Target, a DUF4259 domain-containing protein from Bacillales: MGSWGKASLESDEGLDVLEALIKYVVDRESVKLKDLITHYRELGLLSEDPEEEDYLYDNTAIALAEIVCAYIENGKTKYEELSGLKEIVWETEELLELKQLVQQVLDNKGGERELYELREDDSDWMKHMENVIRILSKRI

Starting binder, a nanobody of 116 residues: QLQLVESGGGLVQAGGSMRLSCAASGTSGRLIWGWHRQAPGKQRELVAKIGIVFIEYDDSVKGRFTISRDNTKNTVYLQMNSLKVEDTAVYYCAARDVKSPLEDYWGQGTQVTVSS

Structure prediction before any mutation:
């Protein structure tokens, strides 16, 4: 089974993102968004080519954005395994990069994004994606 | 097209161990793997799942079963220890190519029978 909700964190791809983050922050109360992006690239969960049309990379970008949104809105996520992580530190440029990665999925940039094609008729998913973008924009 | 070939099933005494293997051909990509099982008269259920980073087990097998992978052989394994009669089922290997996101591929299944 690949997905059980509207969020990218509610998918197999989301489980990889979450588990990778949990392992990365086991002894840290603070991390930089830039370092998280680099870490996901090193794991092969995110592409070095930010425009690459790929279901895995698109879900990774959205799942990371969902986590960042939780820190913007609440200073934490709902995941107990991340309770030790008190903050994610970002520069505006990194938030803009993340917003662009999410926006390109919503826009189906390139015309062949499988996640968009699967979800485009799901109004709850569309609303969720717009909300992720709205929250990220609060800090840009 | 992804093809999955399972091996390793059979008859085993309760308390015993068995290892299942599943090899994939027809892909150059990364796979998310699962083992499922279907007991007589029951619905197919997930046993274990392994992604790029994550591993997930059904609660009924935690501590007794171990999923692992060998990327050089494009193979997933299920090590089953401390087997119980209720583990009797047909076990199915499943895989999904991360670049072909919604097509689950399935093996034909292998019977595991645990006798008391």
């Amino acid at each position: 089974m690949g997905s059980w909700g509207k969020a990218s964190l509610e998918s197999d791809e989301g489980l990889d993102v979450l588990e990778a983050l949990i392992k990365y922050v086991v002894d840290r109360e603070s991390v930089k968004l830039k370092d998280l992006i680099t870490h996901y690239r090193e794991l092969g969960l995110l592409s070095e080519d930010p425009e690459e049309e790929d279901y895995l990379y698109d879900n990774t970008a959205i799942a990371l954005a969902e986590i960042v949104c939780a820190y913007i809105e609440n200073g934490k996520t709902k995941y107990e395994e991340l309770s030790g992580l008190k903050e994610i530190v970002w520069e505006t440029e990194e938030l803009l990069e993340l917003k662009q990665l999410v926006q390109q999925v919503l826009d189906n940039k390139g015309g062949e994004r499988e996640l968009y094609e699967l979800r485009e008729d799901d109004s709850d998913w569309m609303k969720h994606m717009e909300n992720v973008i709205r929250i990220l924009s609060k800090r840009i | 097209q992804l093809q999955l070939v399972e091996s390793g099933g059979g008859l085993v005494q309760a308390g015993g161990s068995m290892r299942l293997s599943c090899a994939a051909s027809g892909t150059s990509g990364r796979l998310i793997w699962g083992w499922h099982r279907q007991a007589p008269g029951k619905q197919r259920e997930l046993v274990a799942k392994i992604g790029i980073v994550f591993i997930e087990y059904d609660d009924s097998v935690k501590g007794r079963f171990t999923i692992s992978r060998d990327n050089t052989k494009n193979t997933v394994y299920l090590q089953m220890n401390s087997l119980k009669v209720e583990d009797t089922a047909v076990y199915y290997c499943a895989a999904r190519d991360v670049k072909s996101p919604l097509e689950d591929y399935w093996g034909q299944g292998t019977q595991v029978t645990v006798s008391s």

The site is largely acidic. A helical stretch of the target presents D12, E13, D16 and E19 beside the nonpolar L15 and A20, while L43, L45, Y55, L56 and L118 offer further hydrophobic surface. The binder's CDR2 loop lies against that stretch, with the backbone of residues 52 to 54 hydrogen-bonded to target D16. CDR1 reaches target L43 and G44, and CDR3 extends from target D12 to Y55 and L118.

Numbering is sequential along each chain and follows no antibody scheme. Substitutions are always in the binder. All structures and binding effects described here are computed predictions, not measurements.

## Mutant 1: positions 30, 52 and 102

R30→L/I52→W/L102→W alters all three loops. R30 hydrogen-bonds to the backbone of target L43 and G44, I52 rests against target L45 and L56, and L102 meets target L118. The binder bearing these substitutions is predicted to stick about as well as the starting design, which is retained.

L30 loses its hydrogen bonds. W52 gives up packing against target L56 but bonds to the L43 backbone, and W102 adds contact with target E117. Gains and losses may cancel.

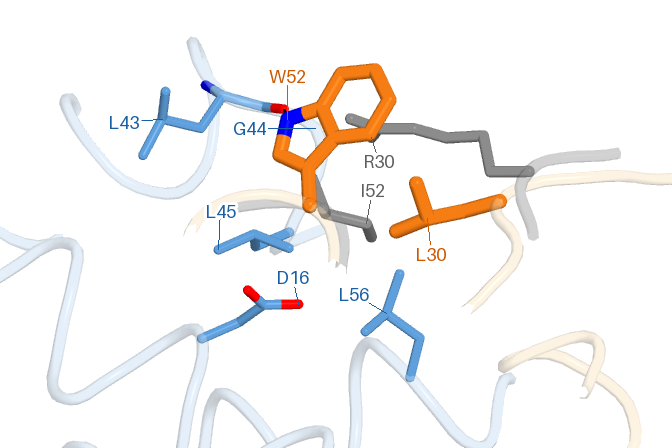
I52→W and R30→L near target D16, L43, G44, L45 and L56, with old side chains gray, new ones orange and target residues blue. Here and below, any dashes link polar atoms that lie close in one sampled model; the text follows the consensus of the predictions, so the two can differ.

## Mutant 2: positions 54, 96 and 102

F54→L/R96→S/L102→V replaces a ring lying across target D12, L15, D16 and E19, an arginine salt-bridged to target D12 and E13, and the leucine beside target L118. For this mutant, predicted binding is far lower.

No reliable pose emerges. Losing both ring surface and a complementary charge is a plausible cause, but the effects cannot be separated.

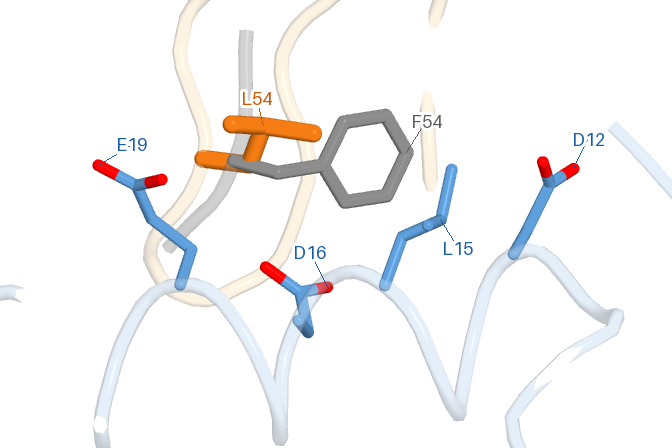
F54→L beside target D12, L15, D16 and E19.

## Mutant 3: positions 56, 101 and 104

In E56→T/P101→G/D104→E, the proline being replaced sits against target Y55 and E114, whereas binder E56 and D104 only graze target L15 and M1, respectively. Assessed against the target, the mutant shows a large loss in computed affinity.

The binder cannot be placed with confidence. Glycine may cost both packing and CDR3 stiffness, although the other substitutions could contribute.

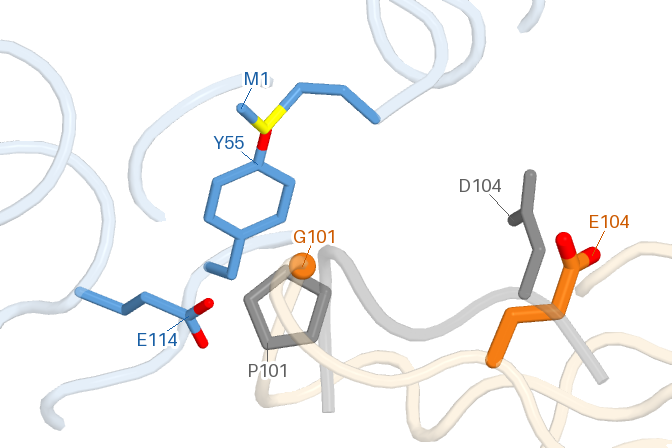
P101→G and D104→E with target M1, Y55 and E114.

## Mutant 4: position 53

V53→D puts a carboxylate where valine contacts target D16, E19 and A20. The predicted consequence is greatly weakened binding.

There is no dependable pose to inspect, but the likely reason is electrostatic: aspartate would have to shed water and sit near two acidic side chains that repel it.

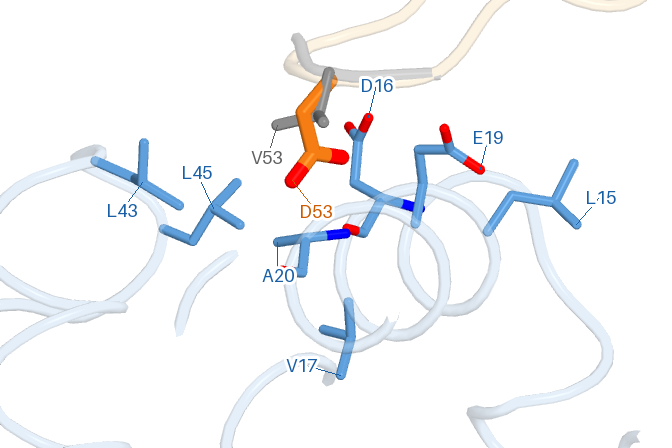
V53→D laid onto the earlier design's pose, near target D16, E19, A20, L43 and L45.

## Mutant 5: positions 32, 53 and 96

I32→Y/V53→F/R96→H brings in three rings. I32 lightly touches target D12 and E13, R96 forms salt bridges with both, and V53 lies against target D16, E19 and A20. All told, the mutant is expected to bind much like the starting design, and it is not carried forward.

Y32 packs along target D12, E13 and D16 and hydrogen-bonds to D16. F53 reaches target L43 and L45, while binder I52 loses its hold on L45 and L56. H96 hydrogen-bonds to target E13, but the salt bridges are gone. The new contacts may simply repay those lost.

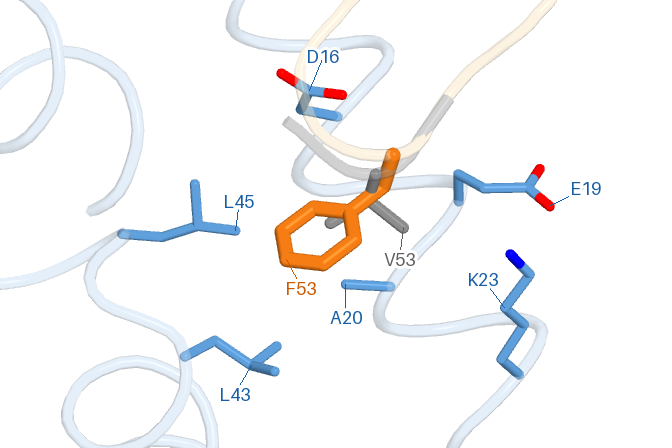
V53→F among target D16, E19, A20, K23, L43 and L45.

## Mutant 6: positions 51 and 54

G51→H/F54→T enlarges a glycine that just brushes target D16 and removes the ring covering target D12, L15, D16 and E19. The result is a predicted loss of affinity.

H51 contacts target D12 and D16, and T54 adds hydrogen bonds to target D16 and the L15 backbone. These apparently fail to make up for the ring's packing and for a lost contact between binder V53 and target E19.

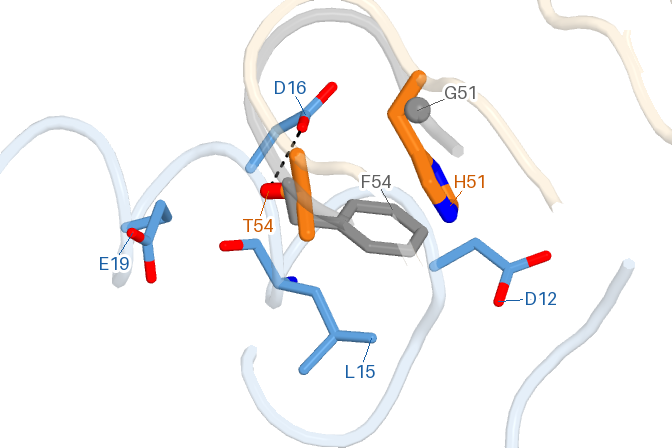
F54→T and G51→H beside target D12, L15, D16 and E19.

## Mutant 7: positions 56 and 101

E56→T/P101→G again changes the glutamate near target L15 and the proline against target Y55 and E114, this time leaving binder D104 alone. The binder bearing this pair is predicted to stick far worse than the best design so far.

Its pose is uncertain. The loss in mutant 3 evidently does not require D104→E. Proline, with its closer contacts, is the likelier cause, though neither substitution is tested alone.

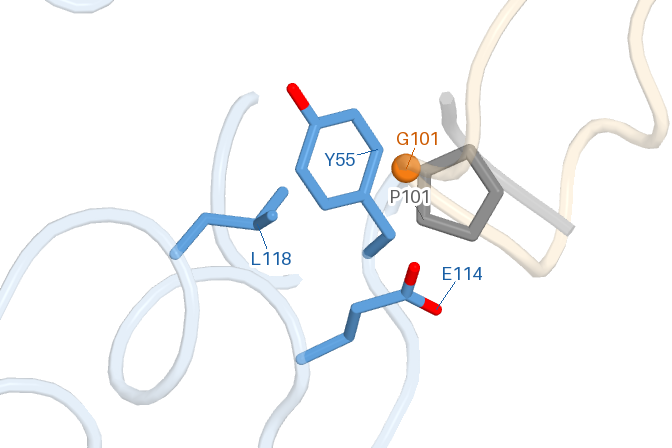
P101→G with target Y55, E114 and L118.

## Mutant 8: glycine at 54

F54→G deletes the side chain spanning target D12, L15, D16 and E19. For this single substitution, computed binding is far lower.

No convincing pose is found. Glycine could still offer a backbone hydrogen bond to target D16, so the loss probably reflects missing packing, perhaps compounded by a looser loop.

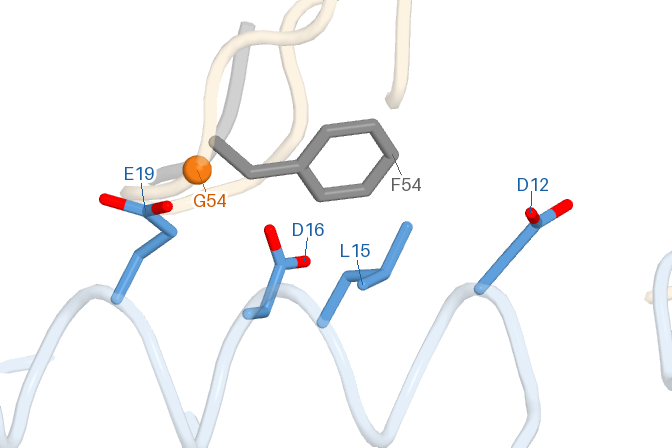
F54→G beside target D12, L15, D16 and E19.

## Mutant 9: histidine at 54

F54→H offers the same four target residues a smaller, more polar ring. Set against the target, this mutant shows a loss in predicted affinity.

H54 keeps the backbone bond to target D16 but packs only against L15. It seems to cover too little of the helix to stand in for phenylalanine.

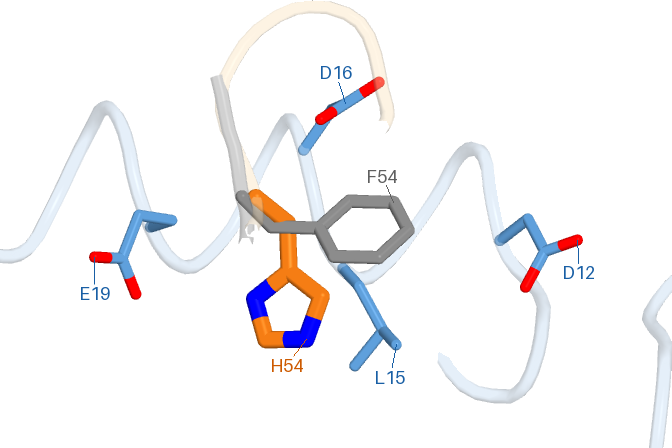
F54→H beside target D12, L15, D16 and E19.

## Mutant 10: position 98

V98→T exchanges a methyl group for a hydroxyl in a CDR3 residue that leans on target L56. The modelled consequence is strengthened binding, and this becomes the best design so far.

T98 only skims target E13, Y55 and L56. Binder R30 now contacts target L56 and forms a salt bridge with target D54, while losing its bond to G44. Binder K99 loses its own bridge to D54. The benefit may lie in this rearrangement, since threonine's contacts do not explain it.

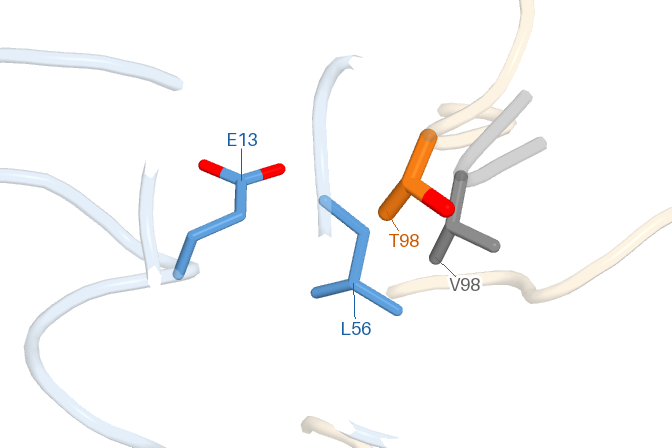
V98→T with target E13 and L56.

## Mutant 11: tyrosine at 54

F54→Y adds a hydroxyl to the ring over target D12, L15, D16 and E19. All told, the mutant is predicted to bind more weakly than the best design so far.

Y54 hydrogen-bonds to target D12 instead of packing against it. Binder V53 loses its packing with target D16, though R30 regains its bond to target G44. The new bond to D12 may not repay the cost of stripping water from both partners.

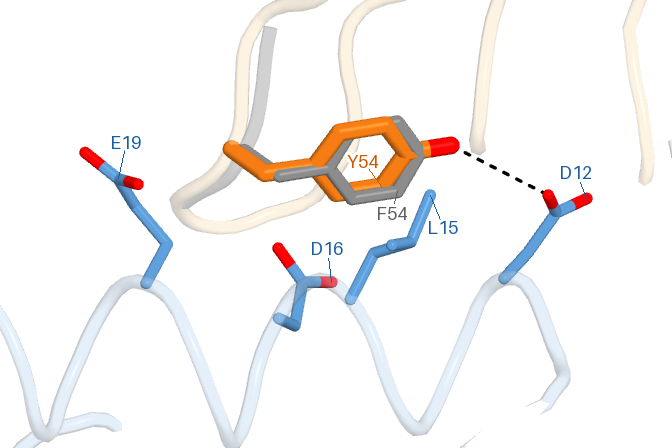
F54→Y beside target D12, L15, D16 and E19.

## Mutant 12: position 52

I52→L moves the branch point of a side chain resting on target L45 and L56. Predicted affinity is roughly level, so isoleucine stays.

L52 keeps both contacts and the backbone bond to target D16, suggesting that this patch accepts either isomer. Binder R30 trades its salt bridge with target D54 for a bond to the G44 backbone.

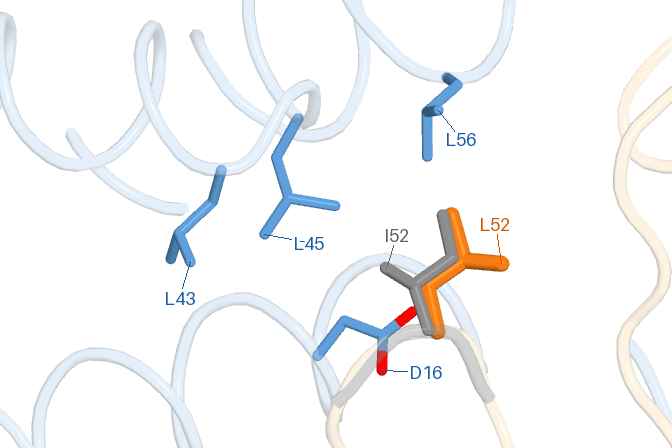
I52→L among target D16, L43, L45 and L56.

## Mutant 13: valine at 54

F54→V puts a short, branched hydrocarbon in place of the ring across target D12, L15, D16 and E19. The binder bearing it is expected to stick far worse than the best design so far.

No trustworthy pose results. Hydrophobicity alone appears insufficient. The similarly shaped threonine in mutant 6 costs less, possibly because of its hydrogen bonds or the accompanying H51.

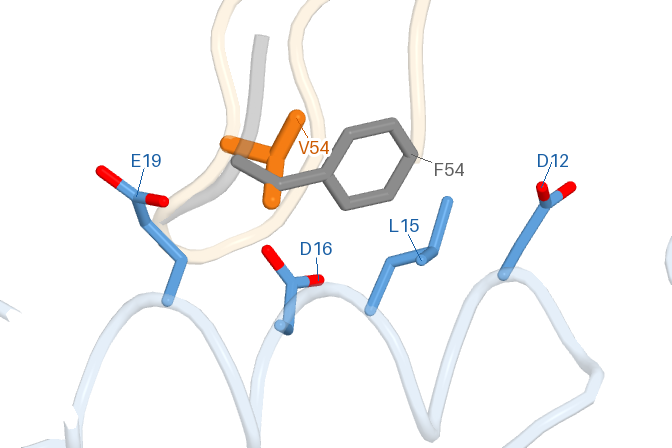
F54→V beside target D12, L15, D16 and E19.

## Mutant 14: positions 32 and 98

I32→Y/T98→S changes an isoleucine that now contacts target M1 and D12, and a threonine in slight contact with target E13, Y55 and L56. For this pair, predicted binding is higher, and both substitutions are carried forward.

Y32 lies along target D12, E13 and D16 and hydrogen-bonds to D16, while S98 remains peripheral. The contacts point to tyrosine, whose hydroxyl suits a carboxylate partner, but no mutant isolates its effect.

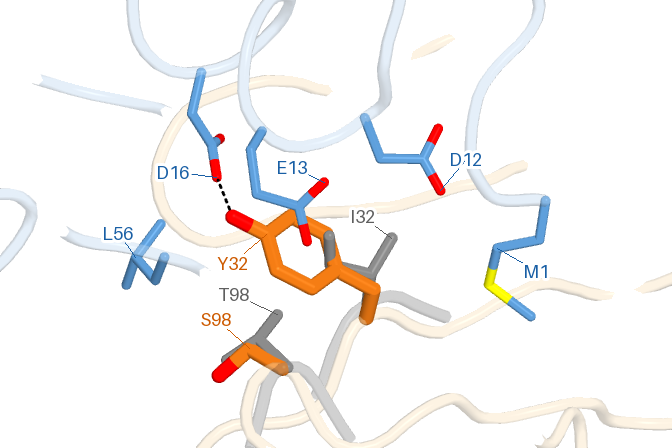
I32→Y and T98→S with target M1, D12, E13, D16 and L56.

## Mutant 15: positions 32, 54 and 102

Y32→G/F54→L/L102→V removes both rings that meet target D12 and D16 and shortens the side chain on target L118. Judged against the target, the mutant shows a large loss in modelled affinity.

G32 makes no lasting contact. L54 retains target L15, D16 and E19 but misses D12, and V102 still meets target L118. New contacts, including binder L31 against target Y55 and L56, seem unable to offset the thinner coverage of the helix.

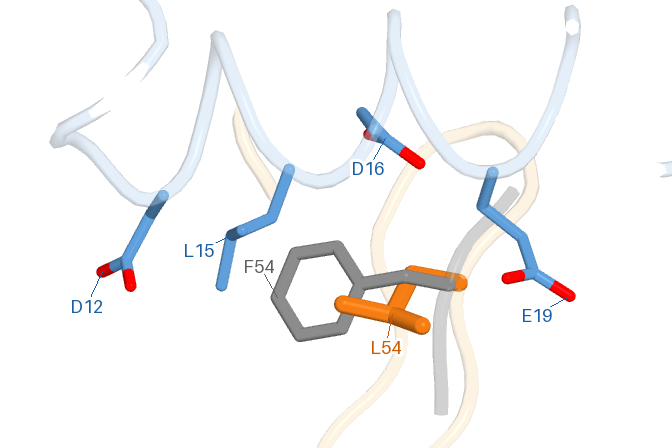
F54→L with target D12, L15, D16 and E19.

## Mutant 16: position 52 in a new background

I52→L, at the contact with target L45 and L56, is now made alongside binder Y32 and S98. The predicted consequence is essentially preserved binding, and the best design so far is unchanged.

L52 keeps those contacts and adds packing against target D16. The two isomers again appear interchangeable.

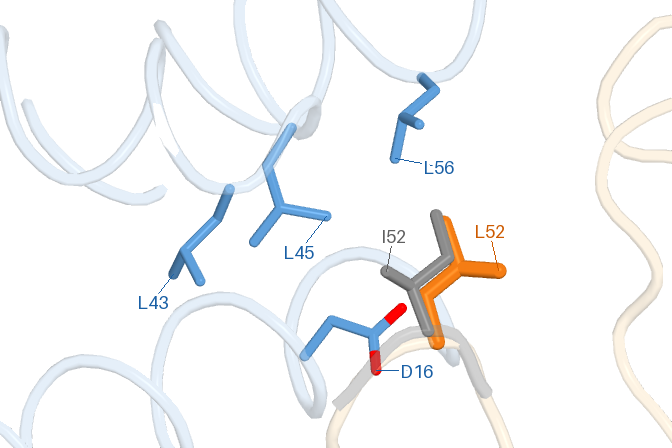
I52→L near target D16, L43, L45 and L56.

## Mutant 17: positions 52, 98 and 104

I52→L/S98→T/D104→E combines three conservative substitutions. I52 sits on target L45 and L56, S98 grazes target E13, Y55 and L56, and D104 just reaches target M1. All told, the mutant is predicted to bind more strongly, and all three are kept.

L52 preserves isoleucine's contacts, while T98 and E104 hardly engage the target. Binder L102 gains contact with target Y55, and R30 exchanges target D54 and L56 for the G44 backbone. These shifts do not clearly explain the gain. Since I52→L alone is neutral, the other substitutions or the combination presumably matter.

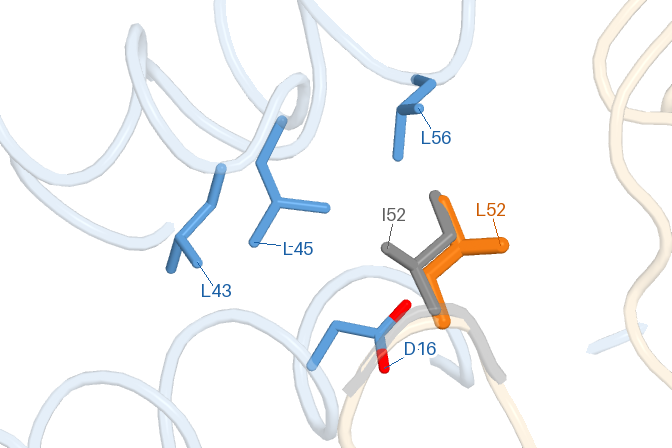
I52→L with target D16, L43, L45 and L56.

## Mutant 18: positions 32, 49 and 51

Y32→R/K49→S/G51→Q replaces the tyrosine along target D12, E13 and D16, a lysine salt-bridged to target D12, and the glycine next to target D16. The result is a large predicted loss of affinity.

R32 forms salt bridges with target E13 and D16, and Q51 meets target D12, but S49 has no stable partner. Binder F54 loses packing against target D12 and D16, and L102 loses target Y55. Added charge pairing apparently cannot replace the lost packing and lysine bridge, though no single substitution can be blamed.

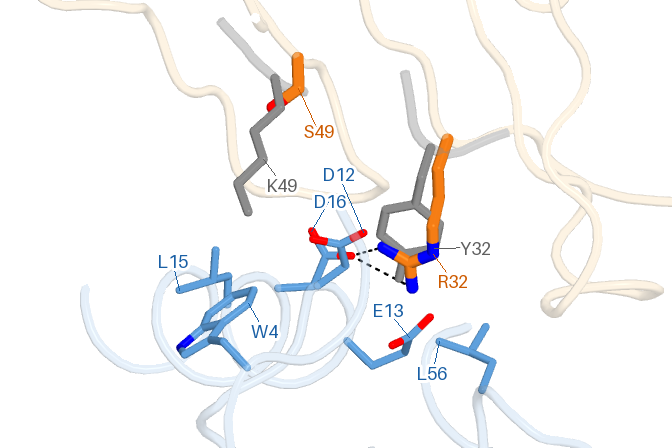
Y32→R and K49→S with target W4, D12, E13, L15, D16 and L56.

## What the target asks of a binder

The best design overall is mutant 17: QLQLVESGGGLVQAGGSMRLSCAASGTSGRLYWGWHRQAPGKQRELVAKIGLVFIEYDDSVKGRFTISRDNTKNTVYLQMNSLKVEDTAVYYCAARDTKSPLEEYWGQGTQVTVSS

It differs from the start by I32→Y/I52→L/V98→T/D104→E and is predicted to bind far better, with a confidently modelled interface.

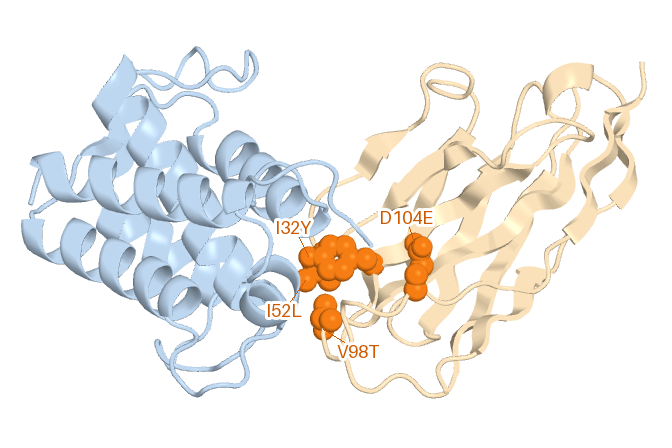
The final complex, with the target pale blue, the binder pale orange and side chains that differ from the start as orange spheres.

The predictions favor a binder that covers the acidic helix with uncharged side chains and pairs positive charges with its carboxylates. The backbone of binder residues 52 to 54 holds target D16. Position 54 is best served by phenylalanine, position 53 by a nonpolar residue such as valine, and position 52 by leucine or isoleucine against target L45 and L56. The highest-ranked designs also carry Y32, bonded to target D16, and retain K49 and R96 for salt bridges at target D12 and E13, although these three are varied only in combination.

In CDR3, the predictions favor threonine over valine at 98, and are consistent with keeping P101 against target Y55 and E114 and a sizeable hydrophobic residue at 102 against target L118. They argue against an acid at 53, against smaller or more polar replacements for F54, and against combinations that put glycine at 32 or 101 or serine at 49 or 96. On this charged surface, an extra hydrogen bond or salt bridge is seldom predicted to help when it comes at the expense of packing.